# Side-chain changes in a minibinder for a Fusobacterium FMN-binding domain-containing protein

The starting design is a three-helix, 93-residue minibinder modelled against an FMN-binding domain-containing protein from Fusobacterium. Nothing here is measured: the structures and outcomes are all computed predictions.

Target sequence: MKKLKSLMAISFVVLSLGGFAADKMYEATAEAKGYNEEGVPIVLTVKAIKKDGKVVVTDIVAKHQETDKVGGTAIEQLIEEVKTKQNYNKLDSVAGATSTSAGFRRAIRNAVKDIEKQN

Starting design: SPALTYFFVVAQTKLKKIYKETLETGDPLKGVKKLLKDLEKDIKEMKKLVKELEKEYKDDPKNLKDIRKDGKELLKQMKANEKALKKIEKELN

Co-folded model of the target and the binder:
């Protein structure tokens, strides 16, 4: 059995040309006030693809000074939840981090809305 | 269903990583066995995710229809990939 021939066959399966053909990556940045309305805002840079007219968030990079272990931890949790559940329109607050969660929710919704308008 | 689409993208990314490692080792039999192990786990998790989403959206017929359609389409593709990899494994053994 030839190793190269087998690796090429495996490649065909793994790199599936018939998978999601739309690999265009969309990006938007949006911000909203965090727990300190006069402080550094929560800034989200959102990357997404589109499938069947729906935005699928693939990455979120947050810049913020929600520095206590509650606020910062909440942002990390919200990032993972949006990616796994895609619930950016129905995102609940993290217990104990209601203000941080509200800022995150506004920023993610605005970023997704921006992406929806991109062709 | 955007949640199913994201899961599939993550699963494909893992398979691509395993393939890259297979190229580095030059051991296609070990590589295909590892790919099959991961893909079989991903198929099981996709089925579980479909059931969870169907329960969550049981009172939302539009989303429920999309979940079932996407689940069927994506699982069909994953199972076809599994079948192709099993054939390659058999030829290598």
């Amino acid at each position: 059995m030839k190793k190269l021939k087998s690796l090429m066959a495996i490649s065909f399966v793994v790199l599936s040309l018939g998978g999601f053909a739309a690999d265009k990556m969309y990006e938007a940045t949006a911000e909203a006030k965090g727990y300190n309305e006069e402080g550094v805002p929560i800034v989200l840079t959102v990357k997404a693809i589109k499938k069947d007219g729906k935005v699928v968030v693939t990455d979120i990079v947050a810049k913020h000074q929600e520095t206590d272990k509650v606020g910062g931890t909440a942002i990390e949790q919200l990032i993972e939840e949006v990616k796994t559940k895609q619930n950016y329109n129905k995102l609940d607050s993290v217990a104990g981090a209601t203000s941080t969660s509200a800022g995150f929710r506004r920023a993610i919704r605005n970023a997704v809305k921006d992406i929806e308008k991109q062709n | 269903s955007p949640a199913l689409t994201y899961f599939f993208v993550v699963a494909q990314t893992k398979l691509k990583k395993i393939y890259k490692e297979t190229l580095e080792t030059g051991d296609p039999l070990k590589g295909v066995k590892k790919l099959l192990k991961d893909l079989e786990k991903d198929i099981k998790e996709m089925k579980k995710l479909v059931k969870e989403l169907e329960k969550e959206y049981k009172d939302d017929p539009k989303n429920l229809k999309d979940i079932r359609k996407d689940g069927k389409e994506l699982l069909k593709q994953m199972k076809a990939n599994e079948k192709a990899l099993k054939k390659i494994e058999k030829e290598l053994n």

Binder residues Y19, L23, P28, L35, L85, I88 and L92 lie along the target's largely hydrophobic N-terminal helix. Binder T5, F8 and V9 meet target F20 in the following loop, while binder P2, A3 and Y6 rest against a patch that includes target K54, T58 and K83 to Q86. This design is the first lead.

## Design 1

Is Y19→L predicted to hurt binding to the target?

Result: No, it is predicted to help, and this becomes the current lead. In helix 1, leucine gives up tyrosine's hydrogen bond to the backbone of target L7, keeps target I10, S11 and V14, and adds L15. A compact aliphatic side chain may fit this greasy helix better.

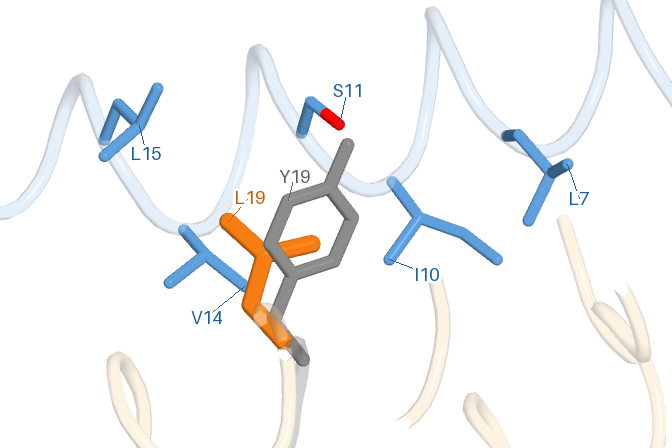
Y19→L, with the old side chain gray, the new one orange, and target L7, I10, S11, V14 and L15 blue. These views use one predicted model apiece and draw its polar contacts as dashes; only those that persist from model to model count as bonds in the text.

## Design 2

Does Q12→W gain or lose predicted affinity relative to the current lead?

Result: It loses a great deal in the model, so Q12 stays. This helix 1 glutamine touches target L17. Tryptophan keeps that contact, reaches target G18 and hydrogen-bonds to the backbone of target V14. These added contacts do not explain the loss, though the large ring may be awkward beside the loop.

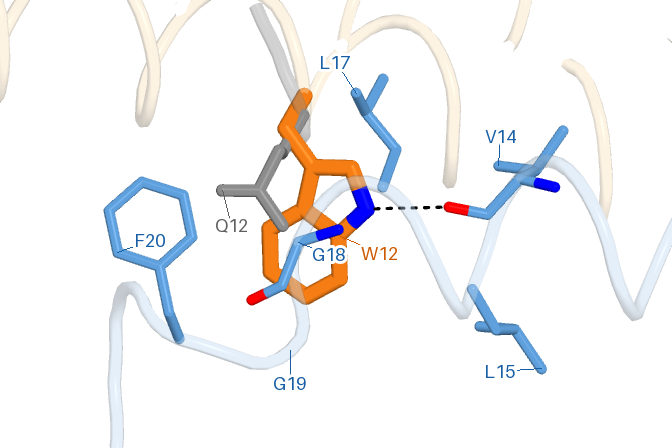
Q12→W beside target V14, L17 and G18.

## Design 3

Does I88→A bring stronger predicted binding?

Result: No, modelled binding weakens, and I88 stays. From helix 3, isoleucine nestles against target A9 and I10, whereas alanine only grazes target S6 and A9. A methyl group is probably too small to cover this hydrophobic spot.

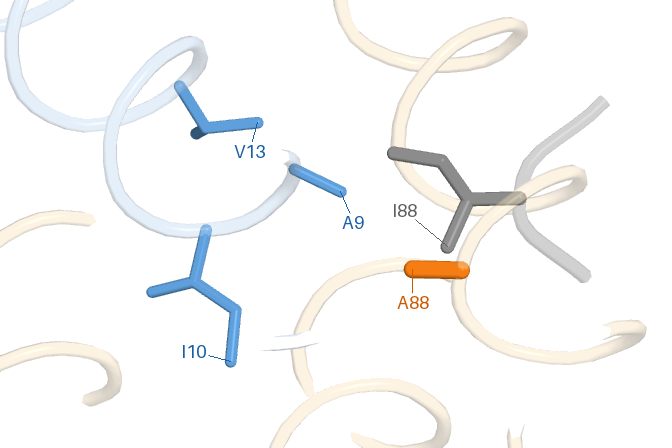
I88→A beside target A9, I10 and V13.

## Design 4

Should A3→L be expected to harm binding?

Result: Yes, predicted binding suffers badly, and the mutation is dropped. Alanine, early in helix 1, sits against target K85. With leucine the binder cannot be placed reliably, so crowding is only a possible explanation.

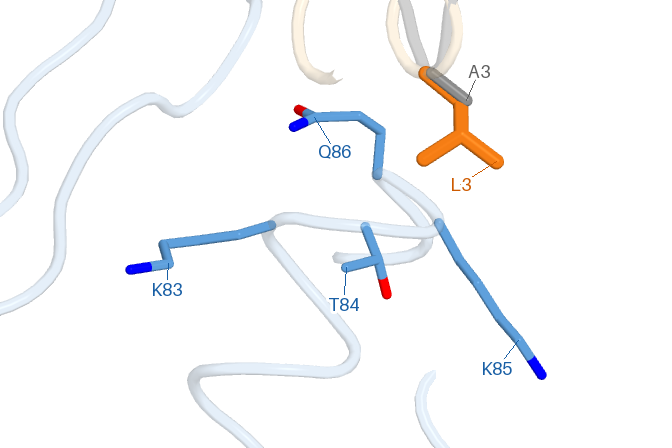
A3→L laid onto the earlier design's pose, near target K83 to Q86.

## Design 5

Does predicted affinity rise or fall with Q77→K?

Result: Neither, so the current lead stands. Glutamine in helix 3 merely brushes target L17 and G19, and lysine brushes only L17. Neither side chain appears to contribute much.

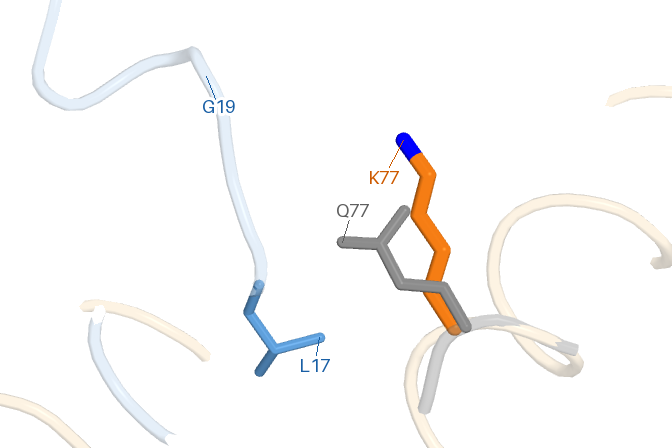
Q77→K beside target L17 and G19.

## Design 6

Does F8→V strengthen binding in the model?

Result: Yes, stronger binding is predicted, and V8 is carried forward. Phenylalanine in helix 1 lies against target F20, while valine just skims target G18. Elsewhere, binder T5, K16 and L53 gain contacts with target K51, L15 and K85 respectively, and binder D70 no longer sits near the like-charged target D52. The benefit may come from these wider shifts.

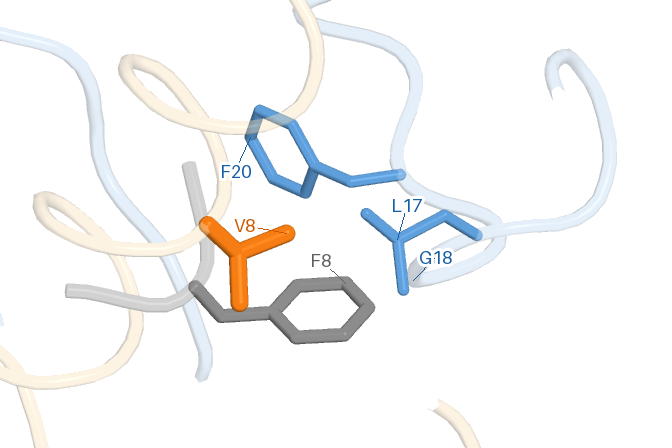
F8→V beside target L17, G18 and F20.

## Design 7

Is N63→E likely to set predicted binding back?

Result: No, it improves the prediction and joins the current lead. Asparagine in helix 3 has no lasting target contact, but glutamate forms a salt bridge with target K54. A negative charge plausibly suits this lysine-rich region.

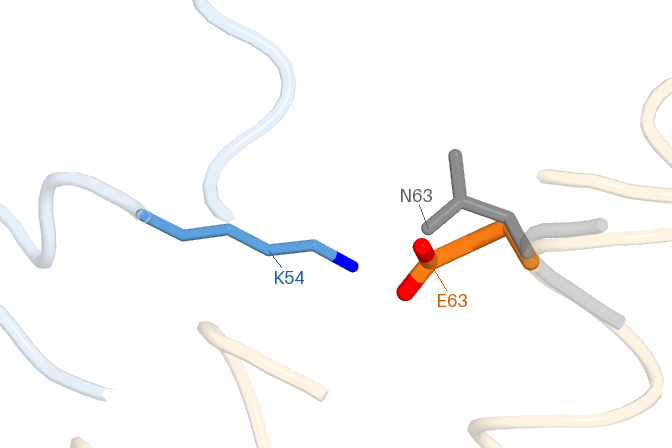
N63→E beside target K54.

## Design 8

Is L53→F expected to gain affinity or lose it?

Result: It loses predicted affinity, so L53 stays. Leucine in helix 2 leans on target K85, whereas phenylalanine hardly reaches target T84. Binder E56 also loses its salt bridge to target K85, suggesting that the ring disturbs the fit around that lysine.

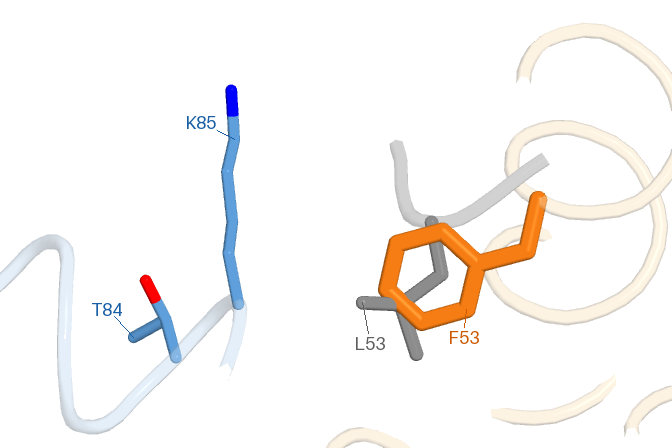
L53→F beside target T84 and K85.

## Design 9

Does P2→V give tighter modelled binding than the current lead?

Result: No, predicted binding is far weaker, and P2 stays. At the start of helix 1, proline contacts target K54 and Q86; valine trades Q86 for target V56. Binder A3 loses target K85, and binder E63 loses its salt bridge. Proline's rigid ring may hold this end in register.

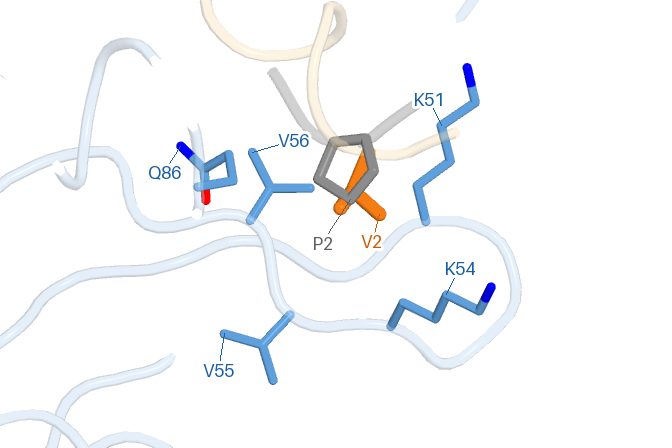
P2→V beside target K54, V56 and Q86.

## Design 10

Does E63→D come at a cost to predicted binding?

Result: No, it is essentially neutral, and the current lead keeps E63. The shorter aspartate scarcely reaches target K54, but binder D60 gains a salt bridge with target K90, which may offset the lost one.

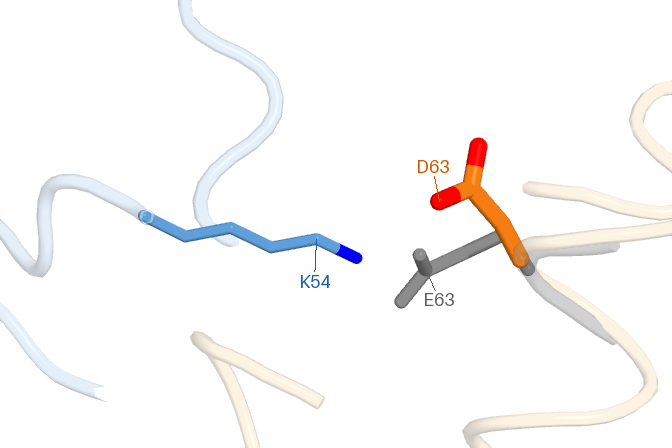
E63→D beside target K54.

## Design 11

Do V8→F, L74→F, Q77→A and N81→K together gain or lose predicted affinity?

Result: They gain, and all four enter the current lead. The restored F8 touches target G19 as well as F20, which valine also contacts in the preceding lead. In helix 3, F74 reaches target F20 and K51, where leucine has no steady partner. A77 gives up glutamine's contact with target L17 and only skirts G18 and G19. K81 stays against target V13 and adds a hydrogen bond to the V14 backbone.

Aromatic rings around target F20 may help, but no single mutation can take the credit, especially as valine outperforms phenylalanine at position 8 in design 6.

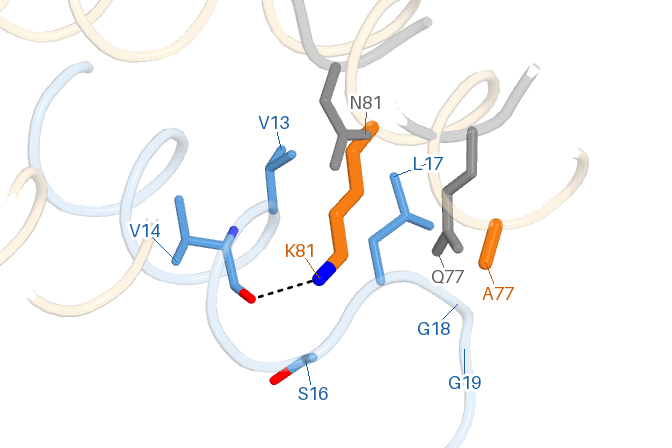
N81→K and Q77→A beside target V13, V14, L17, G18 and G19.

## Design 12

Is K69→N predicted to impair binding?

Result: No, the prediction hardly moves, and K69 stays. This helix 3 lysine pairs with target D52 but also lies near the positive target K51. Asparagine engages neither, so the lost attraction and lost repulsion may cancel.

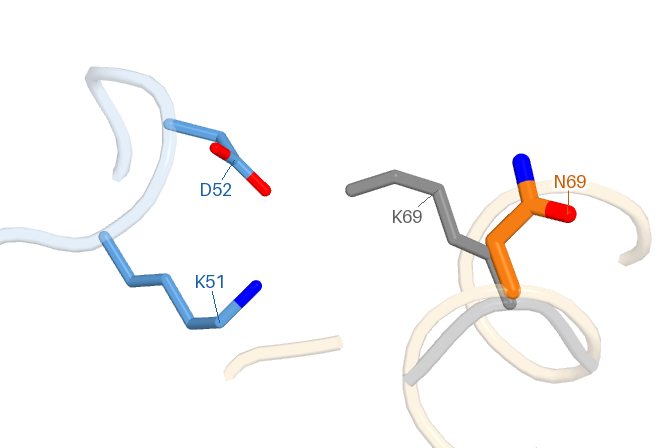
K69→N beside target K51 and D52.

## Design 13

Which way does computed affinity move with T5→I, E52→K, K81→Q and I88→L?

Result: It falls steeply, and none is kept. In helix 1, I5 retains threonine's contacts with target K51 and V56 but loses F20. Binder position 52, in helix 2, has no steady contact either way. Q81 shifts the backbone hydrogen bond from target V14 to V13 and touches L17, while L88 still covers target A9 and I10. Looser packing at target F20 could matter, but the cause is not isolated.

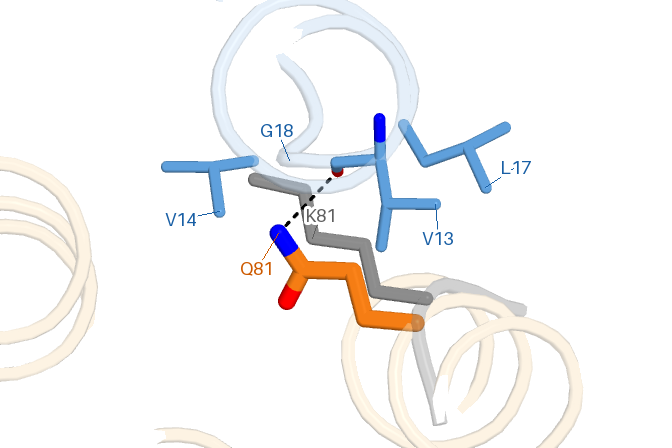
K81→Q beside target V13, V14, L17 and G18.

## Design 14

Does F8→R lead to stronger predicted binding?

Result: No, it weakens greatly in the model, so F8 stays. Arginine still touches target F20 and forms a salt bridge with target D23, but leaves G19. Binder T5 loses target F20, and binder K69 loses its pairing with target D52. Since both valine and phenylalanine serve here, a charge may be poorly suited to this hydrophobic cluster.

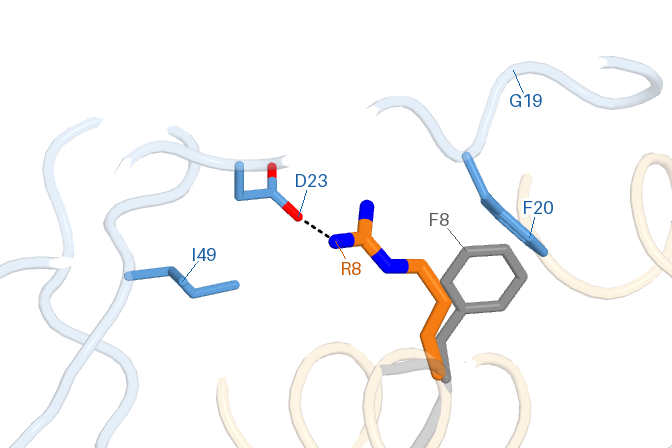
F8→R beside target G19, F20, D23 and I49.

## Design 15

Would G26→P hurt binding in the model?

Result: No, it is predicted to be about neutral, and G26 stays. Both versions of this loop residue hydrogen-bond to target K3 through their backbone, which may be why the side chain matters little.

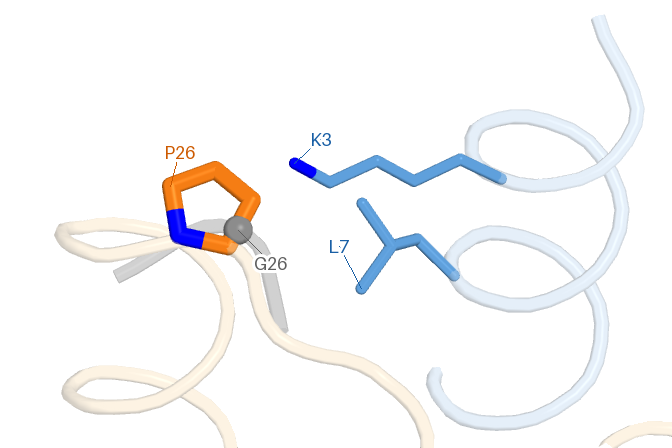
G26→P beside target K3 and L7.

## Design 16

Is predicted affinity gained or lost with T5→I, A11→Q, L23→K and E73→A?

Result: Much of it is lost, and the current lead stands. In helix 1, I5 again lacks the contact with target F20, and position 11 has no steady partner before or after. K23 abandons leucine's hydrophobic contact with target L7 and just grazes S11. In helix 3, A73 removes a salt bridge to target K51. Binder G26 also loses its hydrogen bond to target K3. Any of these losses could contribute.

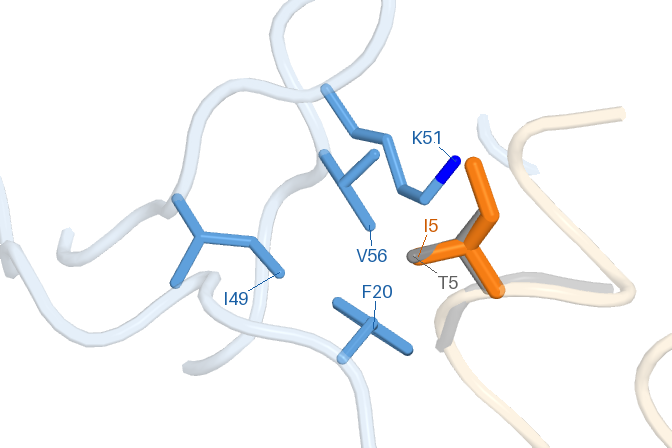
T5→I beside target F20, I49, K51 and V56.

## Which design ranks highest?

Design 11 does, with a confidently modelled interface and far better predicted binding than the start. Its net mutations are Y19→L, N63→E, L74→F, Q77→A and N81→K.

Final design: SPALTYFFVVAQTKLKKILKETLETGDPLKGVKKLLKDLEKDIKEMKKLVKELEKEYKDDPKELKDIRKDGKEFLKAMKAKEKALKKIEKELN

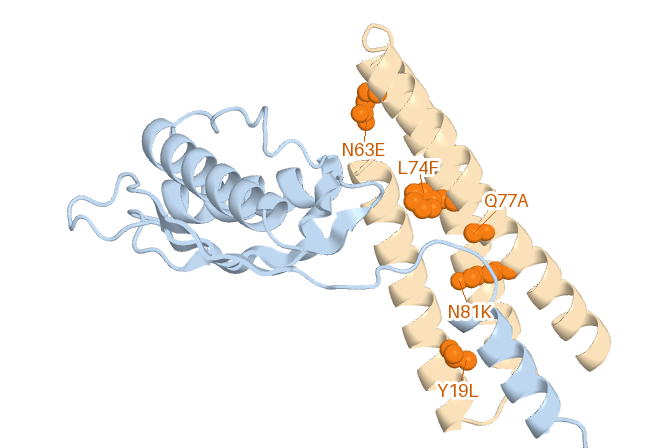
The final complex, with the target pale blue, the binder pale orange, and side chains that differ from the start as orange spheres.

## What does this target want from a binder?

Along the target's N-terminal helix, the predictions favor aliphatic side chains: leucine over tyrosine at binder position 19, and isoleucine over alanine at 88. Binder L23, P28, L35, L85 and L92 extend that surface, with hydrogen bonds from G26 and K81.

Around target F20, the favored design places T5, F8 and F74, although the best residue at position 8 may depend on its neighbours. Facing target K51 and K54, it offers acidic side chains at 63, 66, 70 and 73, of which only 63 is tested alone. Near target K85 and Q86, the predictions prefer binder P2, A3 and L53.

They disfavor extra bulk at binder positions 3, 12 and 53, valine at 2 and arginine at 8. Isoleucine at 5 is suspect, but appears only alongside other mutations. An added hydrogen bond or salt bridge does not by itself guarantee better predicted binding.